# Nanobody mutations against an anti-sigma factor antagonist

Target, the anti-sigma factor antagonist: MDIKVHVRESDDDAYVVELGGEIDVYTSPKVKDAITELIDQGHYNLVINLEKVRYIDSTGLGVLIGGLKRVREHGGTVNLVCTNPQIKKIFDITGLVKIFGIYDDETGAQKAFA

Starting nanobody, numbered sequentially along the chain: QVQLVETGGGLVQPGGSLKLSCAASGSISSLLLMGWYRQAPGKQRELVATMYIEDFIYSEDSVKGRFTISRDNAKNTVYLQMNSLKPEDTAVYYCNAIKLDRTLERYWGQGTQVTVSS

Here is the predicted structure of the unmutated complex.
């Protein structure tokens, strides 16, 4: 199963990483590379759009946590867009709702950088 | 399988300190997190502090500045240093872990009682 990764700049100097498919041990390197490339380019306010993600395991969660740590070292953050209740539940049971901003759409996630 | 063994609970006076330990064994090289929950009488179990991979830490506001979570990776042990203890900290403290793999399986210790009373 492959993962689709689309990176774009938003209107508020934030970058959006749009993901589609399943995030697991086989696909998470592609996600990690996209996030790392943005950080290496000096972009520290990231929105990870999980709307089209139907599955994420702890490997994928580890990639998100690592990205959050990296951007926070530069004063930025990672906000998530997630509408799938099953995916939201994973963030609830792991306690990640306490460290990630999770929003229903990109507008909310982008406004949180202000 | 992951097994968690907690130690360090006990009775202390308000203002006192305790250090809890949670040693993990089994398939532990791939844990996403280890952390502490507590459950006071008549209340739901609540998160206290978590150590995620990459040494990312979360602590509840009610314990920030008083409780410190730390980890010894060589021993696969997570600690909760509890200072300035208050009667409202009285609870059973549970160690928790989640595996970093496709299962996301959650593991609990048996719990250790912390009682803060004059």
């Amino acid at each position: 199963m492959d993962i689709k990764v689309h990176v774009r700049e938003s209107d508020d100097d934030a970058y959006v990483v749009e993901l589609g498919g399943e995030i697991d041990v086989y696909t998470s390197p592609k996600v990690k590379d996209a996030i790392t490339e943005l950080i290496d380019q000096g972009h520290y306010n990231l929105v990870i759009n999980l709307e089209k993600v139907r599955y994420i395991d702890s490997t994928g969660l580890g990639v998100l946590i690592g990205g959050l740590k990296r951007v926070r070292e530069h004063g930025g953050t990672v906000n998530l867009v997630c509408t799938n209740p099953q995916i939201k539940k994973i963030f609830d049971i792991t306690g990640l709702v306490k460290i990630f901003g999770i929003y229903d759409d990109e507008t909310g996630a982008q406004k949180a950088f202000a | 399988q992951v097994q968690l063994v907690e130690t360090g609970g006990g009775l202390v006076q308000p203002g006192g300190s305790l250090k809890l330990s949670c040693a993990a064994s089994g398939s532990i090289s791939s844990l996403l997190l280890m952390g502490w929950y507590r459950q006071a009488p008549g209340k739901q179990r609540e998160l206290v502090a978590t150590m995620y991979i990459e040494d990312f830490i979360y602590s509840e506001d009610s314990v920030k500045g008083r409780f410190t979570i730390s980890r010894d990776n060589a021993k696969n042990t997570v600690y909760l240093q509890m200072n300035s203890l208050k009667p409202e900290d009285t609870a059973v403290y549970y160690c928790n872990a989640i595996k970093l793999d496709r299962t996301l399986e959650r593991y609990w210790g048996q719990g250790t009682q912390v009682t803060v009373s004059s």

All structures and outcomes below came from a prediction model rather than measurement, so real binding may differ.

## Candidate 1: E54->K, Y58->K, R102->K

Lysine replaced three binder residues: E54, whose backbone hydrogen-bonded to target K69; Y58, which lay against target K98 and I99; and R102, which contacted target Y55 and formed a salt bridge with target D24. The candidate ranked far worse than the starting sequence, which remained the parent. The model could not place it reliably, so repulsion from the target's lysines was only a possible explanation.

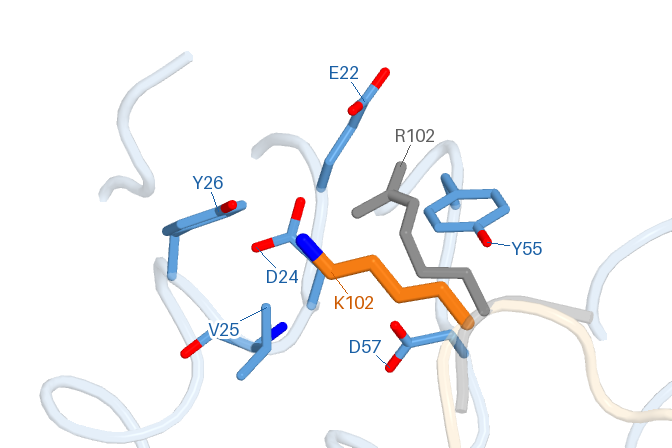
R102->K overlaid on the parent's pose near target E22, D24 and Y55, with the old side chain gray, the new one orange and target residues blue. Each close-up shows one of several predicted models, with close polar atoms joined by dashes; the text follows the consensus of the predictions, so the two can differ.

## Candidate 2: F56->M

Binder F56 rested on target I65, L68, K69, R72 and I99. Methionine here was predicted to be beneficial and entered the parent sequence. It touched only target I65, L68 and K69, while binder Y52 gained contact with target I99 but lost a hydrogen bond to target T94. A flexible chain may have suited this patch better than a nonpolar ring reaching its charged edge.

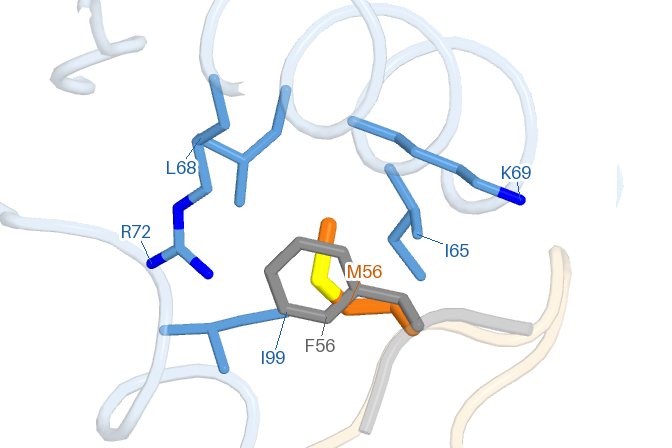
F56->M beside target I65, L68, K69, R72 and I99.

## Candidate 3: I53->V, M56->Y, R106->K

In the parent, I53 touched target G62 and I65, M56 lay along the same helix, and R106 hydrogen-bonded to the backbone of target I93. The combination ranked far better, and all three mutations were carried forward. Y56 reached target I99 and hydrogen-bonded to target R72, V53 made little contact, and K106 leaned on target I93. Binder S30 and L32 also engaged target S58, so the gain may have reflected a better overall fit.

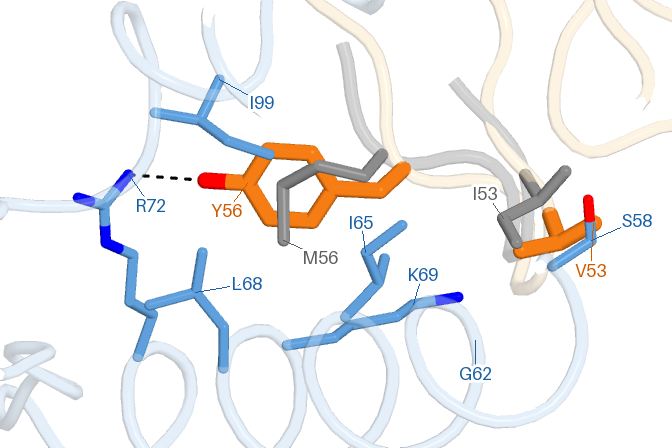
M56->Y and I53->V near target G62, I65, R72 and I99.

## Candidate 4: Y56->F

This mutation removed the hydroxyl from binder Y56, the hydrogen-bond partner of target R72. By the model, the candidate was far less likely to bind. F56 covered the same patch without that bond, and binder S30 and L32 lost hold of target S58. A ring this close to the arginine apparently needed a polar tip.

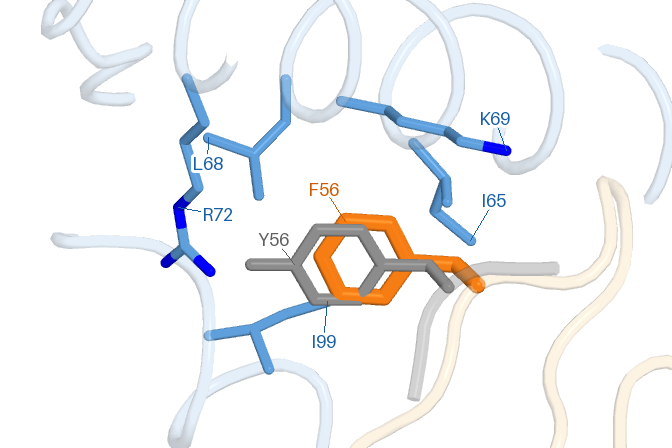
Y56->F with target I65, L68, K69, R72 and I99.

## Candidate 5: L32->I, R102->K, L104->V

Binder L32 touched target S58, L61 and T94, R102 paired with target E22 and contacted target Y55, and L104 met target I93. Together the mutations were predicted to be neutral, and the parent sequence stayed. I32 lost target L61, K102 had no lasting contact, and V104 still met target I93. New packing by binder Y52 and L100 may have offset the losses.

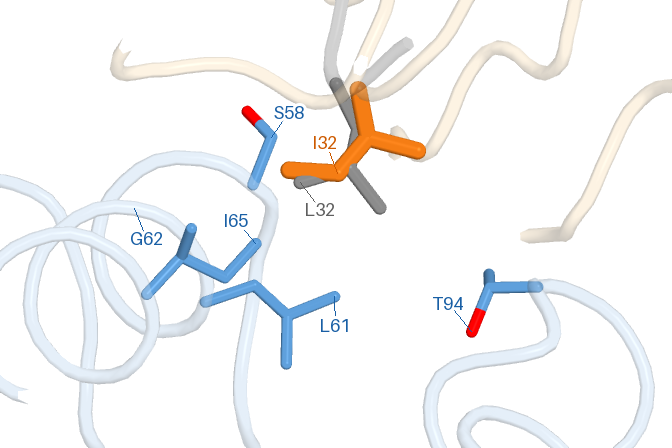
L32->I near target S58, L61 and T94.

## Candidate 6: S30->D, L32->F, Y56->I

The backbone of binder S30 hydrogen-bonded to target S58, L32 sat beside that serine, and Y56 spanned target I65, L68, K69, R72 and I99. This candidate ranked worse. D30 disengaged, F32 moved toward target I65 and L96, and I56 no longer reached target L68 or R72. Shorter reach at position 56 or crowding by the new ring could have contributed, but neither was tested alone.

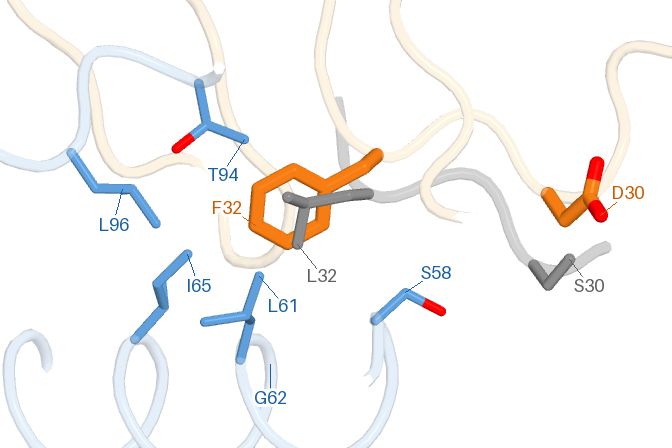
L32->F and S30->D near target S58, L61, I65 and L96.

## Candidate 7: Y58->H, I98->Q, R102->S

Binder Y58 lay against target K98 and I99, binder I98 against target I93 and T94, and binder R102 against target E22 and Y55. The set was predicted to be strongly deleterious. H58 kept its partners, but Q98 lost target I93, S102 lost steady contact, and the bond between the backbones of binder L100 and target S58 disappeared. More polar side chains probably covered the target's isoleucines less well.

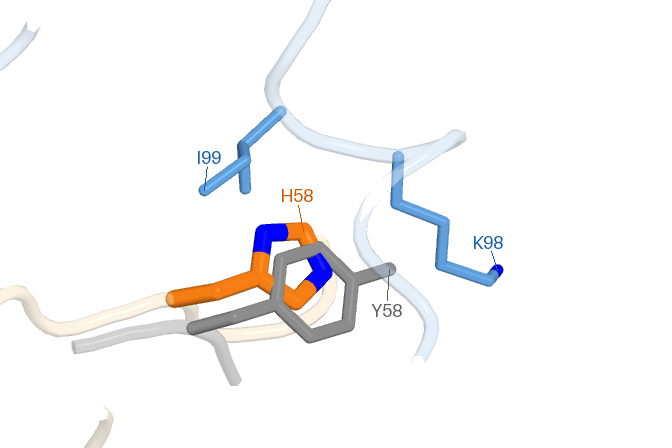
Binder Y58->H against target K98 and I99.

## Candidate 8: L32->Y, Y52->H, D55->H

Binder Y52 rested on target I65 and L96 and hydrogen-bonded to the target backbone at T94 and G95. Binder L32 touched target S58, L61 and T94, while D55 only grazed target K69. The model made this candidate far less likely to bind. Its pose shifted: H52 bonded to target S58, H55 bonded to target G62, and Y32 found no stable partner. Histidine may have been too short to preserve tyrosine's anchoring bonds, though the other mutations could also have displaced the binder.

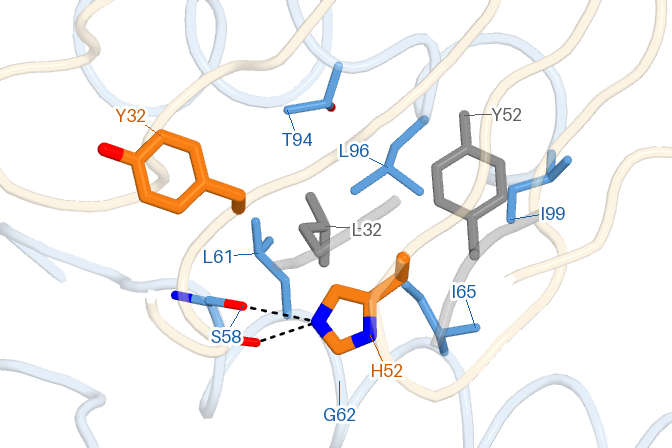
Y52->H and L32->Y among target S58, L61, I65, T94 and L96.

## Candidate 9: E54->W

Binder E54 sat over target I65 and G66, its backbone bonded to target K69. With tryptophan, the design ranked far worse. W54 kept those contacts and added a hydrogen bond to the backbone of target G62, but binder S30, I98 and L100 each lost a contact. The bulky ring may have disturbed the other loops, and the lost negative charge may have complemented target K69.

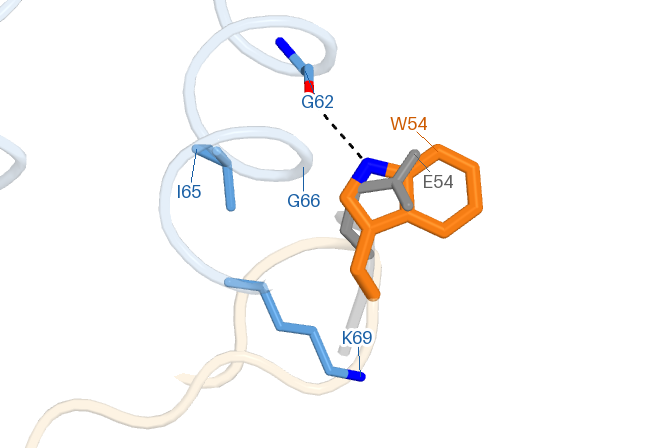
E54->W over target G62, I65, G66 and K69.

## Candidate 10: L33->E, Y56->M, L100->I

In the parent, L33 touched target T94, Y56 bonded to target R72, and L100 contacted target D57 and I90 while its backbone bonded to target S58. This combination ranked better and became the parent sequence. E33 still touched target T94, M56 covered the same hydrophobic patch without the arginine bond, and I100 kept its backbone bonds but lost target I90. Binder Y52 regained target I99, yet the contacts offered no clear explanation for the gain.

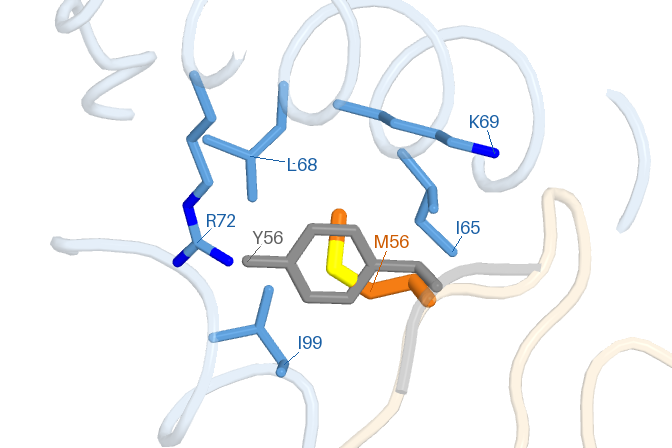
Y56->M beside target I65, L68, K69, R72 and I99.

## Candidate 11: E33->K, V53->P, R102->V

Binder E33 contacted target T94, V53 skimmed target G62 and I65, and R102 engaged target E22 and Y55. The predicted effect was deleterious. K33 retained its contact and P53 settled on target I65, but V102 lost the salt bridge and the backbone hydrogen bond. Since candidate 5 had tolerated losing the arginine's contacts, the charge reversal or the rigid proline may have shared the cost.

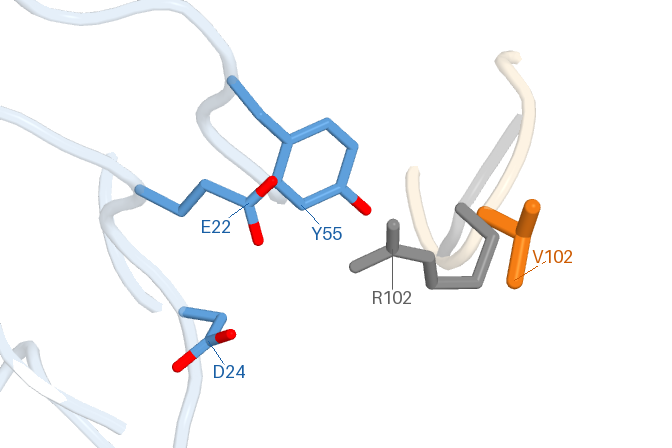
R102->V near target E22, D24 and Y55.

## Candidate 12: I100->L

Binder I100 touched target D57 and held target S58 through backbone hydrogen bonds. Restoring leucine made binding less likely, by the model. L100 kept these interactions and regained target I90, but binder D101 now lay close to target D57, putting like charges together. Beta-branched isoleucine may have held the loop in a shape that avoided this repulsion.

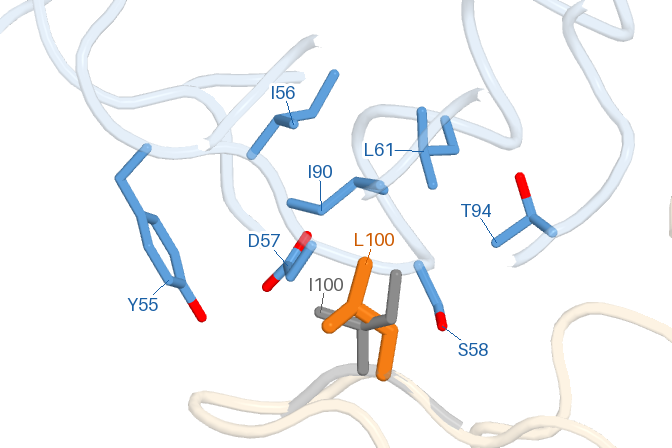
I100->L near target D57, S58, L61 and I90.

## Candidate 13: Y58->K, I100->R, L104->R

Positive residues replaced binder Y58, which lay on target K98 and I99; I100, next to target D57 and S58; and L104, on target I93. The result ranked far worse than the parent sequence. No dependable binding orientation emerged, leaving the new contacts unknown. Long, charged side chains were probably poor substitutes at these largely hydrophobic positions.

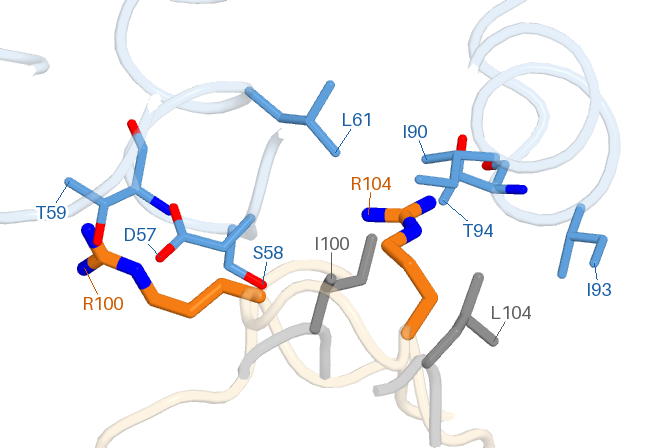
I100->R and L104->R overlaid on the parent's pose near target D57, S58, I90 and I93.

## Candidate 14: S30->R, E54->G, M56->Y

Binder S30 bonded to target S58, E54 covered target I65 and G66, and M56 touched target I65, L68, K69 and I99. These mutations were predicted to be deleterious. Y56 recovered the bond to target R72, but R30 made only glancing contacts and G54 kept just its backbone bond to target K69. Those losses were plausible causes, as was binder D101 again approaching target D57.

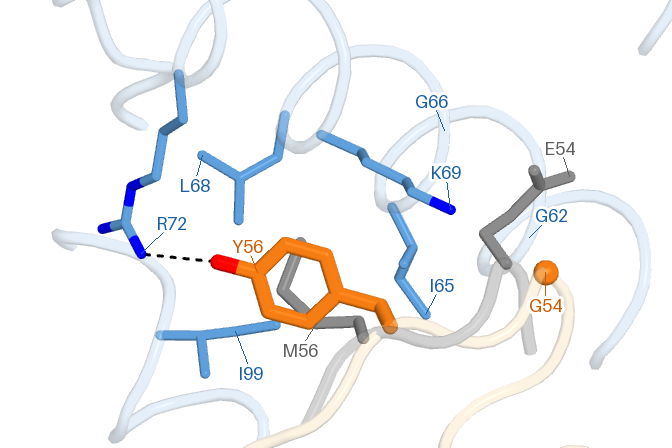
M56->Y and E54->G along target I65, G66, K69 and R72.

## Candidate 15: M56->Y

Here binder M56, resting on target I65, L68, K69 and I99, was mutated alone. The candidate ranked about the same, so methionine stayed. Y56 added the hydrogen bond to target R72, while binder Y52 lost target I99, and the two changes may have cancelled. This pointed to the mutations at positions 30 and 54 as the likelier source of candidate 14's decline.

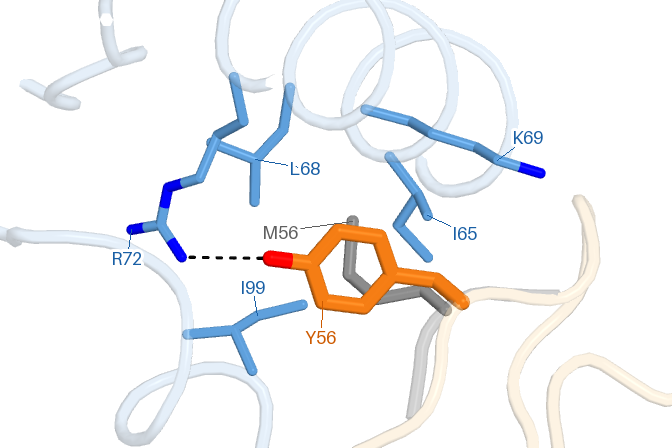
M56->Y with target I65, L68, K69, R72 and I99.

## Candidate 16: K106->V

Binder K106 only brushed target I93. Valine left the design about as likely to bind, by the model, and was not kept. V106 made the same faint contact and nothing else changed, suggesting that this peripheral side chain contributed little.

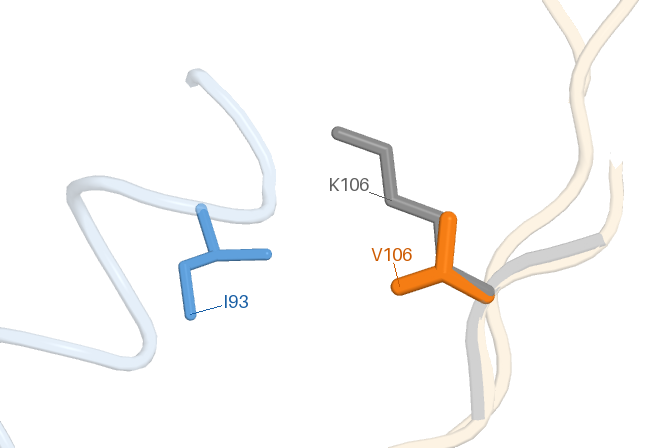
K106->V beside target I93.

## Candidate 17: L32->N, I57->F, D101->L

Binder L32 nestled against target S58, L61 and T94, whereas I57 and D101 had only marginal contact with target I99 and Y55, respectively. The candidate ranked worse. N32 largely withdrew, F57 and L101 remained marginal, and binder E60 lost its salt bridge to target K98. That loss and a polar residue at a hydrophobic site were both plausible costs.

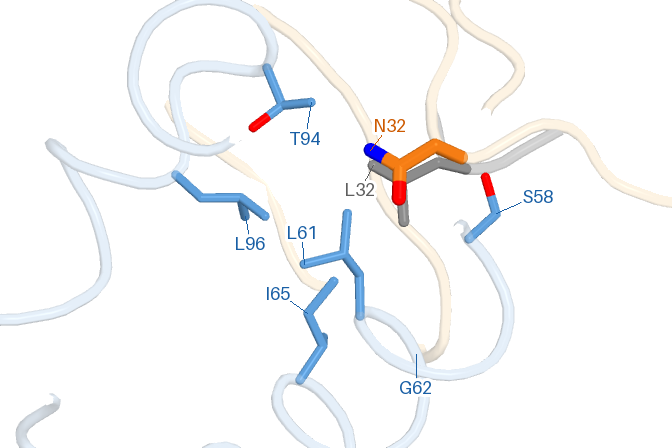
L32->N near target S58, L61 and T94.

## Final design

Candidate 10 was the best overall and ranked far better than the start, with a confidently predicted interface. It carried L33->E, I53->V, F56->M, L100->I and R106->K.

Final sequence: QVQLVETGGGLVQPGGSLKLSCAASGSISSLLEMGWYRQAPGKQRELVATMYVEDMIYSEDSVKGRFTISRDNAKNTVYLQMNSLKPEDTAVYYCNAIKIDRTLEKYWGQGTQVTVSS

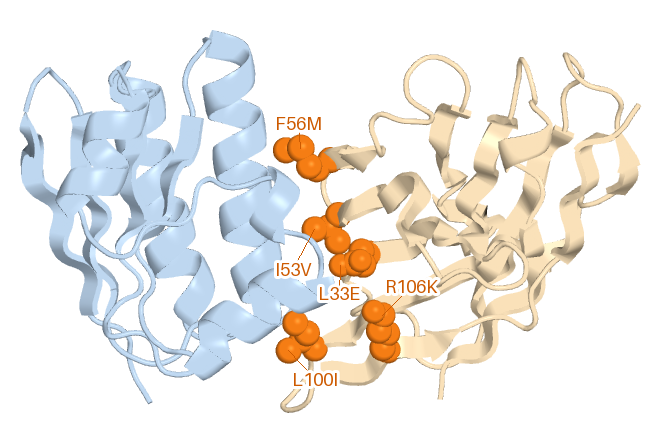
The final complex, with the target pale blue, the binder pale orange and side chains that differ from the start as orange spheres.

## What the predictions favored

In CDR2, the predictions favored hydrophobic cover over target I65, L68, L96 and I99. Binder Y52 combined packing with hydrogen bonds to the target backbone, and binder Y58 covered target K98 and I99. Binder position 56 did comparably well with methionine or tyrosine, and worse with phenylalanine. The acidic binder residues E54 and E60 sat near target K69 and K98, respectively.

In the other loops, the favored design kept aliphatic L32, I98 and L104 against the surface formed by target L61, I93 and T94. The backbones of binder S30 and I100 held target S58, with isoleucine preferred to leucine at position 100. Binder R102 paired with target E22, although lysine was tolerated in one combination. Position 106 accepted lysine or valine, and the individual contributions of binder E33 and V53 remained unknown.

The predictions argued against tryptophan at binder position 54 and, less directly, against bringing binder D101 near target D57. Polar or charged replacements at binder positions 32, 52, 58, 98, 100 and 104 also fared poorly, although they were tried only in combinations. An added hydrogen bond or contact was not in itself enough to improve the ranking.